# Fitting nanobody loops to a helical face of a RelE/ParE family toxin

The site posed a problem of mixed chemistry: a largely helical surface where aromatic and aliphatic side chains lay beside polar and acidic ones. A binder had to cover the nonpolar groups without leaving their polar neighbours stripped of water and unpaired. The target was a type II toxin-antitoxin system RelE/ParE family toxin from Actinospica, and the binder was a nanobody (VHH).

Target sequence: MPRHKDKETDEEQRRTYWIDWKPAAIDAATLLYREDKLGAQLVLTAVYELGDNPRPGNSANLGRGGLRRLLLGYYRVLYKVSEKNATVTVIMVAKAPHPQ

Starting nanobody: QVQLVESGGGLVQPGGRLRLSCAASGFTLFIYLRQWYRQSPGTERELVAAIRVFGGRTDYGDSVKGRFTISRDNAKTTVYLEMNSLKPEDTATYYCSATDPKGSYWGRGTQVTVSS

All structures and binding outcomes here came from computation, and none was measured. Numbering ran sequentially along each chain, with no antibody scheme.

In the starting model, the binder's CDR1 placed Phe27 against target Thr30 and Tyr33, Leu29 against target Tyr33, Ala40 and Leu44, Phe30 against target Trp21, Ile26, Ala29 and Leu44, and Tyr32 against target Tyr48. In CDR2, Arg52 formed a salt bridge with target Asp52, and Phe54 lay on target Thr45 and Tyr48. Pro101 of CDR3 met target Trp21.

A script chose each round's changes and applied them to the parent, the best design up to that point.

## Round 1: L29N and F54L

With L29N and F54L together, predicted binding was reduced, and the starting design remained the parent. Binder Leu29 had touched target Tyr33, Ala40 and Leu44, while binder Phe54 had covered target Thr45 and Tyr48. The variant could not be placed reliably. A polar amide in a nonpolar patch and the loss of a ring were both plausible costs, but this round could not separate them.

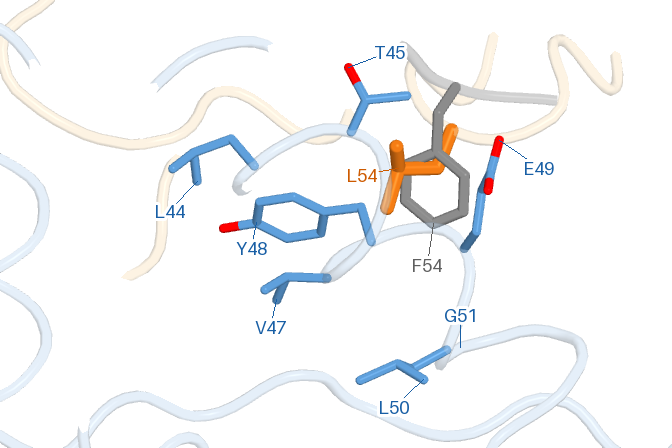
F54L overlaid on the parent's pose near target Leu44, Thr45 and Tyr48, with the old side chain gray, the new one orange and target residues blue. Each close-up shows one of several predicted models, with close polar atoms joined by dashes; a bond that most other predictions lack is treated as absent in the text.

## Round 2: F54I

F54I lowered predicted affinity and was dropped. The binder's phenylalanine had rested on target Thr45 and Tyr48, whereas isoleucine gave no dependable arrangement. Hydrophobicity alone seemed insufficient, perhaps because a shorter, branched side chain could not match the ring's reach.

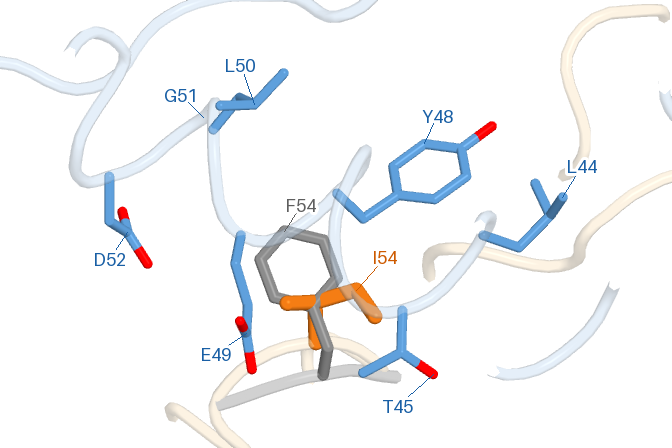
F54I superimposed on the parent's pose beside target Leu44, Thr45 and Tyr48.

## Round 3: Y32R

Y32R improved predicted binding, and the variant became the parent. Both the old tyrosine and the new arginine lay against target Tyr48, so the contacts did not explain the gain. Arginine can set its positive charge against an aromatic face, and might also have suited the acidic residues of that helix, though no salt bridge from it appeared.

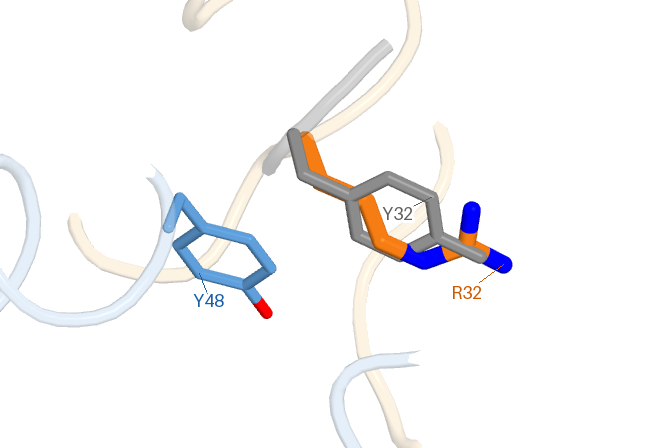
Y32R beside target Tyr48.

## Round 4: F54R

Predicted affinity fell sharply with F54R, which was discarded. In this parent, binder Phe54 contacted target Leu44, Thr45 and Tyr48, but the arginine variant had no trustworthy placement. One possible cause was repulsion from binder Arg32, which already leaned on the same target tyrosine.

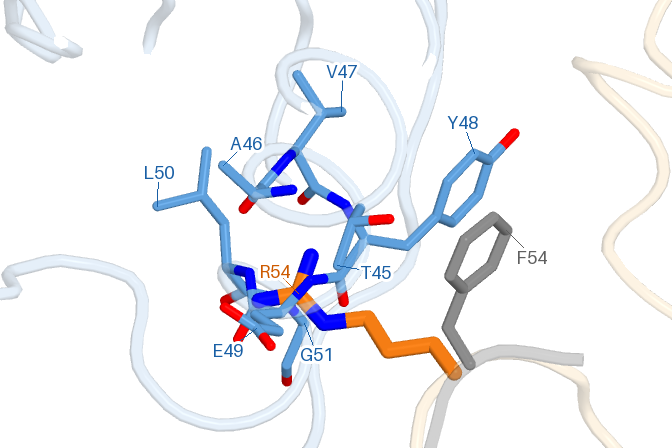
F54R laid onto the parent's pose near target Thr45, Tyr48 and Glu49.

## Round 5: K102T

K102T made predicted binding much weaker, so the lysine stayed. Binder Lys102, in CDR3, had no persistent contact with the target, yet the threonine variant could not be positioned with confidence. The contacts left this loss unexplained, although an effect on the loop carrying Pro101 was conceivable.

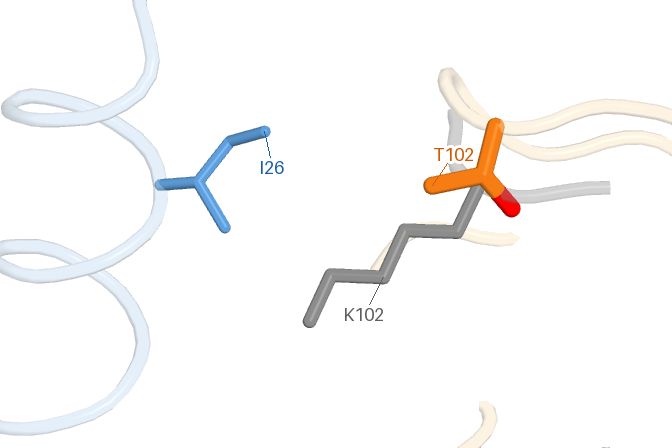
K102T shown with target Ile26.

## Round 6: F27Y

After F27Y, predicted binding was greatly reduced, and the parent was kept. Binder Phe27 had sat against target Thr30 and Tyr33, and with tyrosine the bound geometry became uncertain. Since the only addition was a hydroxyl, the site may have lacked either room or a hydrogen-bond partner for it.

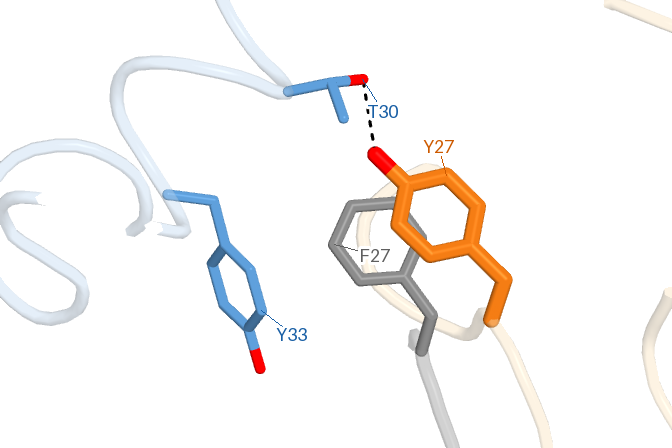
F27Y next to target Thr30 and Tyr33.

## Round 7: F54L

F54L alone caused a large fall in predicted affinity and was not retained. The binder's ring had spanned target Leu44, Thr45 and Tyr48, while leucine yielded no reliable complex. Together with the isoleucine result, this suggested that a compact aliphatic group covered this stretch of helix poorly.

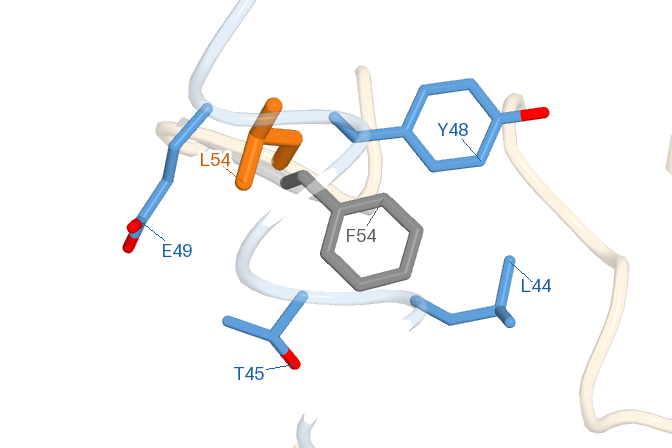
F54L overlaid on the parent's pose with target Leu44, Thr45, Tyr48 and Glu49.

## Round 8: R32H and P101L

The pair R32H and P101L weakened predicted binding, and neither was kept. Binder Arg32 had met target Tyr48, and binder Pro101 had met target Trp21, but the variant's contacts could not be assigned. Histidine is shorter than arginine and mostly neutral, and leucine lacks proline's backbone restraint. Either change could have been responsible.

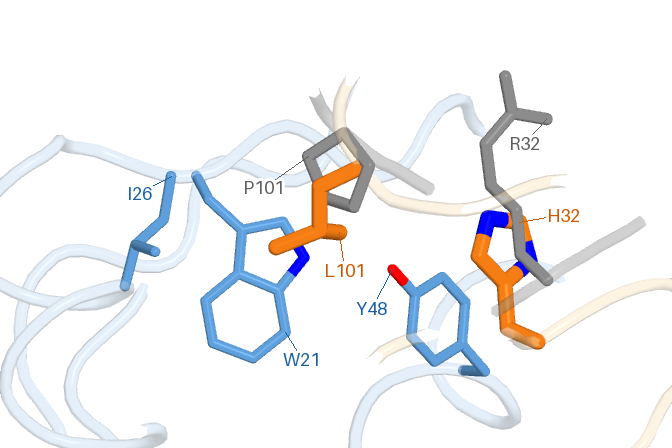
P101L and R32H with target Trp21, Ile26 and Tyr48.

## Round 9: R57K

Predicted affinity fell with R57K, leaving the parent in place. Binder Arg57, in CDR2, had no consistent target partner at this stage, and the lysine variant lacked a well-defined placement. The contacts offered no explanation, but preserving the positive charge was evidently not enough.

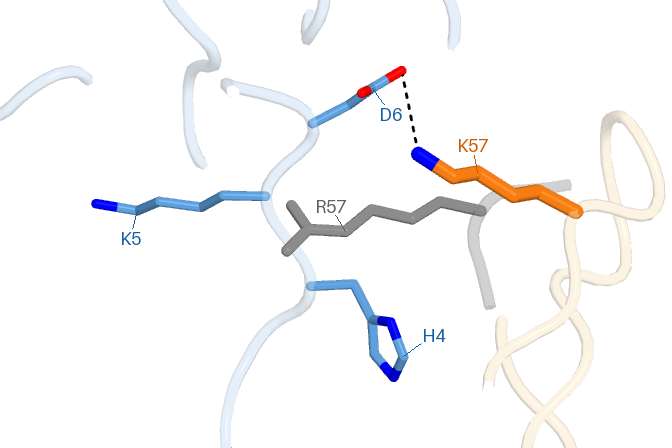
R57K shown with target His4, Lys5 and Asp6.

## Round 10: G55T

G55T made predicted binding much stronger and joined Arg32 in the new parent. Binder Gly55 had made no lasting contact, whereas threonine grazed target Asp52, and the nanobody shifted on the target. So light a touch hardly accounted for the gain. Threonine restricts the backbone more than glycine does, so it may have steadied CDR2 in a better-fitting shape.

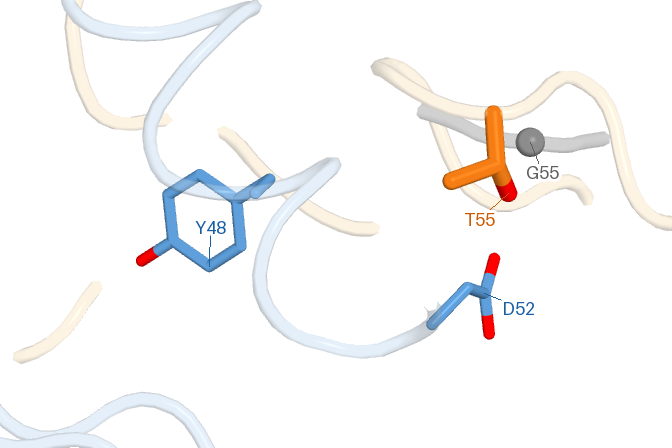
G55T near target Tyr48 and Asp52.

## Round 11: F54R

F54R, now on the parent carrying Thr55, greatly reduced predicted binding and was rejected. The contacts of binder Phe54 with target Leu44, Thr45 and Tyr48 gave way to an unresolved arrangement. As in round 4, binder Arg32 was present, so crowding of positive charges remained a possible reason.

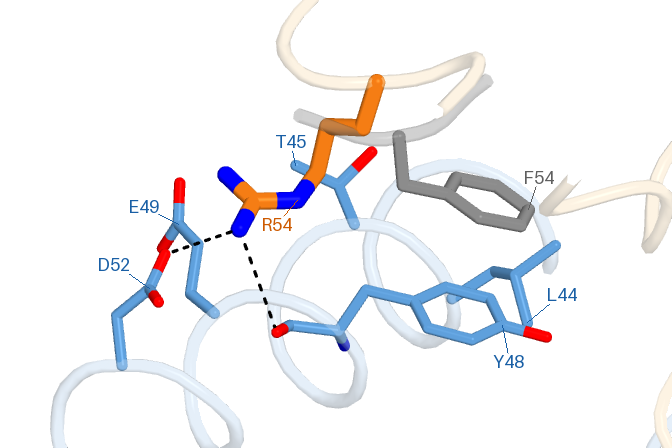
F54R among target Leu44, Thr45, Tyr48, Glu49 and Asp52.

## Round 12: F30Y

With F30Y, predicted affinity dropped steeply, and the parent stood. Binder Phe30 had nestled among target Trp21, Ile26, Ala29 and Leu44, while the tyrosine variant found no convincing fit. Those nonpolar surroundings probably offered little to repay the cost of removing a hydroxyl from water.

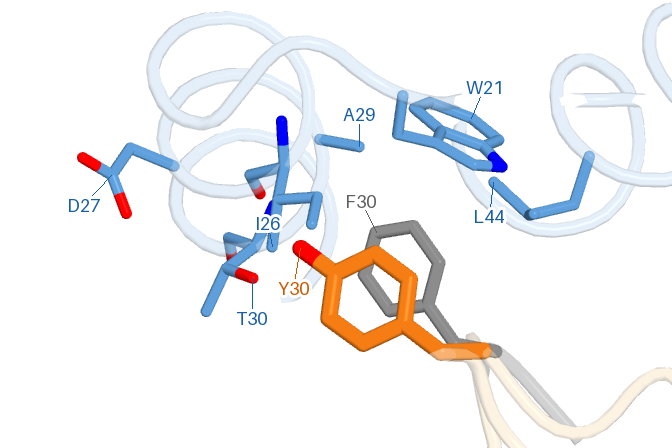
F30Y superimposed on the parent's pose among target Trp21, Ile26, Ala29 and Leu44.

## Round 13: F54G

F54G left predicted binding far weaker and was set aside. It removed the binder side chain that had covered target Leu44, Thr45 and Tyr48, and no credible complex emerged. Lost nonpolar contact and a more flexible CDR2 could both have contributed.

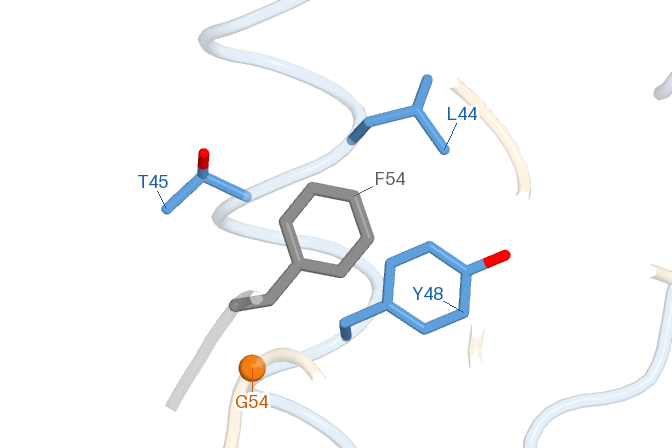
F54G beside target Leu44, Thr45 and Tyr48.

## Round 14: F30H

Predicted binding was heavily reduced by F30H, so phenylalanine was retained. The binder's contacts from this position to target Trp21, Ile26, Ala29 and Leu44 had no reliably modelled counterpart in the variant. Histidine kept a flat ring but made it smaller and more polar. As with tyrosine, aromatic character alone appeared insufficient.

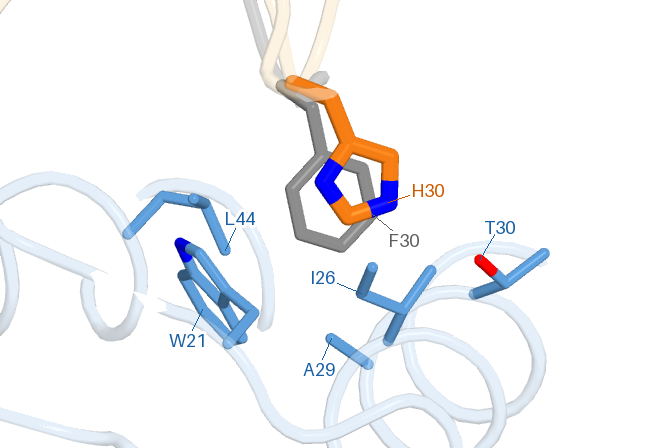
F30H laid onto the parent's pose with target Trp21, Ile26, Ala29 and Leu44.

## Round 15: F54N

F54N brought a large drop in predicted affinity and was not carried forward. Binder Phe54 had reached target Leu44, Thr45 and Tyr48, whereas the asparagine variant could not be confidently located. Its short, polar side chain probably supplied too little surface to replace the ring.

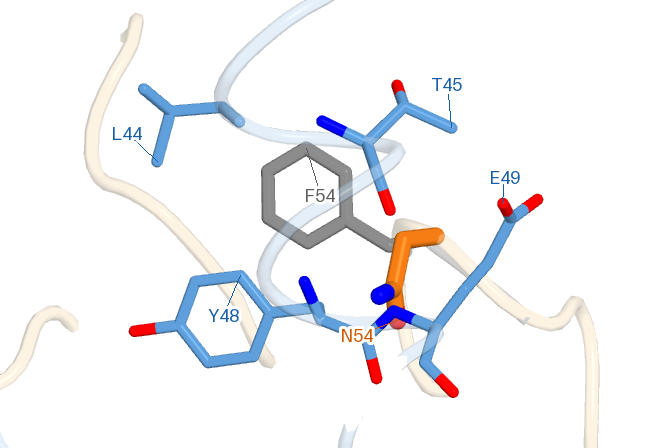
F54N overlaid on the parent's pose near target Leu44, Thr45, Tyr48 and Glu49.

## Round 16: L29D

After L29D, predicted binding was much weaker, and leucine stayed. In this parent, binder Leu29 lay among target Ala29, Tyr33, Ala40, Gln41 and Leu44. Aspartate gave no dependable binding mode, plausibly because burying a carboxylate in a mostly nonpolar patch is costly without a countercharge.

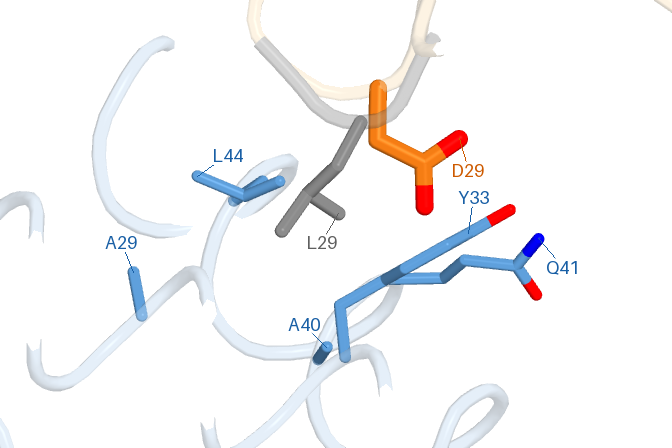
L29D among target Ala29, Tyr33, Ala40, Gln41 and Leu44.

## Round 17: R32Y and F54R

Predicted affinity rose when R32Y and F54R were combined, and both joined Thr55 in the new parent. Binder Tyr32 touched target Tyr48, as Arg32 had. Binder Arg54 preserved the phenylalanine's contacts with target Leu44, Thr45 and Tyr48, and added hydrogen bonds to target Thr45 and to the side chain and backbone of target Gln41. Binder Thr55 also came to rest against target Glu49.

This variant differed from that of round 11 only at position 32, so restoring tyrosine was what made Arg54 acceptable. Relief of repulsion between the arginines was a reasonable inference. Tyr32 and Thr55 were never tried together with Phe54, so the arginine's own share of the gain remained unknown.

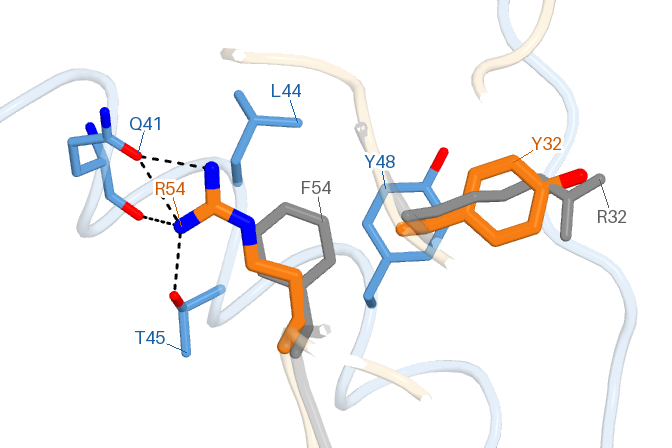
F54R and R32Y with target Gln41, Leu44, Thr45 and Tyr48.

## Round 18: F30L and R54N

Together, F30L and R54N sharply reduced predicted binding, and both were discarded. Binder Phe30 had contacted target Trp21, Ile26, Ala29 and Leu44, and binder Arg54 had hydrogen-bonded to target Gln41 and Thr45. The variant's placement was uncertain. Leucine may have underfilled the nonpolar patch and asparagine may have fallen short of the polar partners, but their effects were not separable.

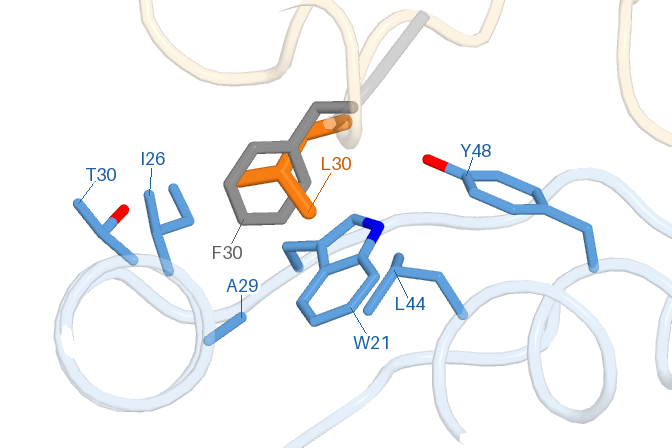
F30L among target Trp21, Ile26, Ala29 and Leu44.

## Round 19: R54Q

R54Q made predicted binding far weaker, and the parent was retained. Binder Gln54 still lay against target Thr45 and Tyr48, but lacked the arginine's hydrogen bonds to target Gln41 and Thr45 and its contact with target Leu44. Binder Pro101 also lost touch with target Trp21. The shorter, neutral side chain apparently could not bridge the same residues, and may have altered how the nanobody sat.

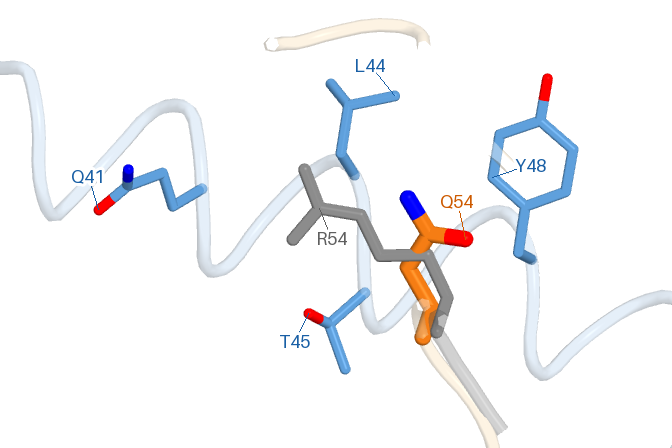
R54Q beside target Gln41, Leu44, Thr45 and Tyr48.

## The final design

The best design came from round 17. Its predicted binding was much stronger than that of the starting nanobody, and its interface was modelled with confidence.

Final nanobody: QVQLVESGGGLVQPGGRLRLSCAASGFTLFIYLRQWYRQSPGTERELVAAIRVRTGRTDYGDSVKGRFTISRDNAKTTVYLEMNSLKPEDTATYYCSATDPKGSYWGRGTQVTVSS

Because position 32 had returned to tyrosine, the net changes were F54R and G55T. In the final model, the salt bridge to target Asp52 came from binder Arg57, where binder Arg52 had supplied it at the start.

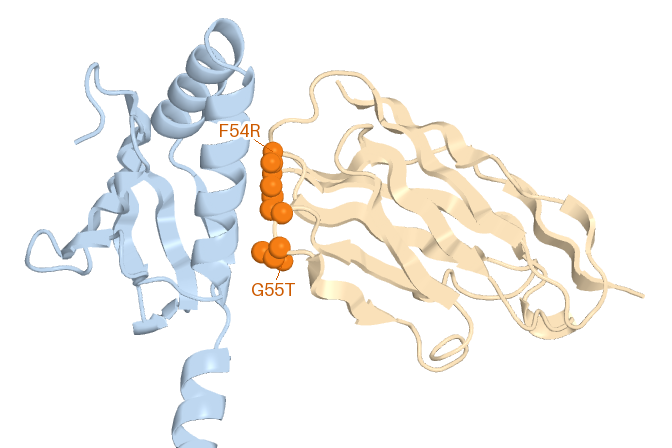
The whole final complex, with the target pale blue, the binder pale orange and the side chains changed by F54R and G55T as orange spheres.

## What the predictions favored

The predictions favored a nonpolar CDR1 core: Phe27 against target Thr30 and Tyr33, Leu29 against target Tyr33, Ala40, Gln41 and Leu44, and Phe30 among target Trp21, Ile26, Ala29 and Leu44. Binder Tyr32 and Pro101 extended the coverage to target Tyr48 and Trp21, respectively.

At binder position 54, they favored a large side chain with a flat group, able to lie along target Leu44, Thr45 and Tyr48. Phenylalanine served, as did arginine when accompanied by Tyr32 and Thr55, where it also hydrogen-bonded to target Gln41 and Thr45. Toward the target's acidic Glu49 and Asp52, they preferred threonine over glycine at binder position 55 and arginine over lysine at 57.

The features to avoid were added polarity or charge in the CDR1 core, smaller side chains at 54, and arginines at 32 and 54 together. Binder Lys102 was also best left in place, since even a residue without a lasting target contact could matter to predicted binding.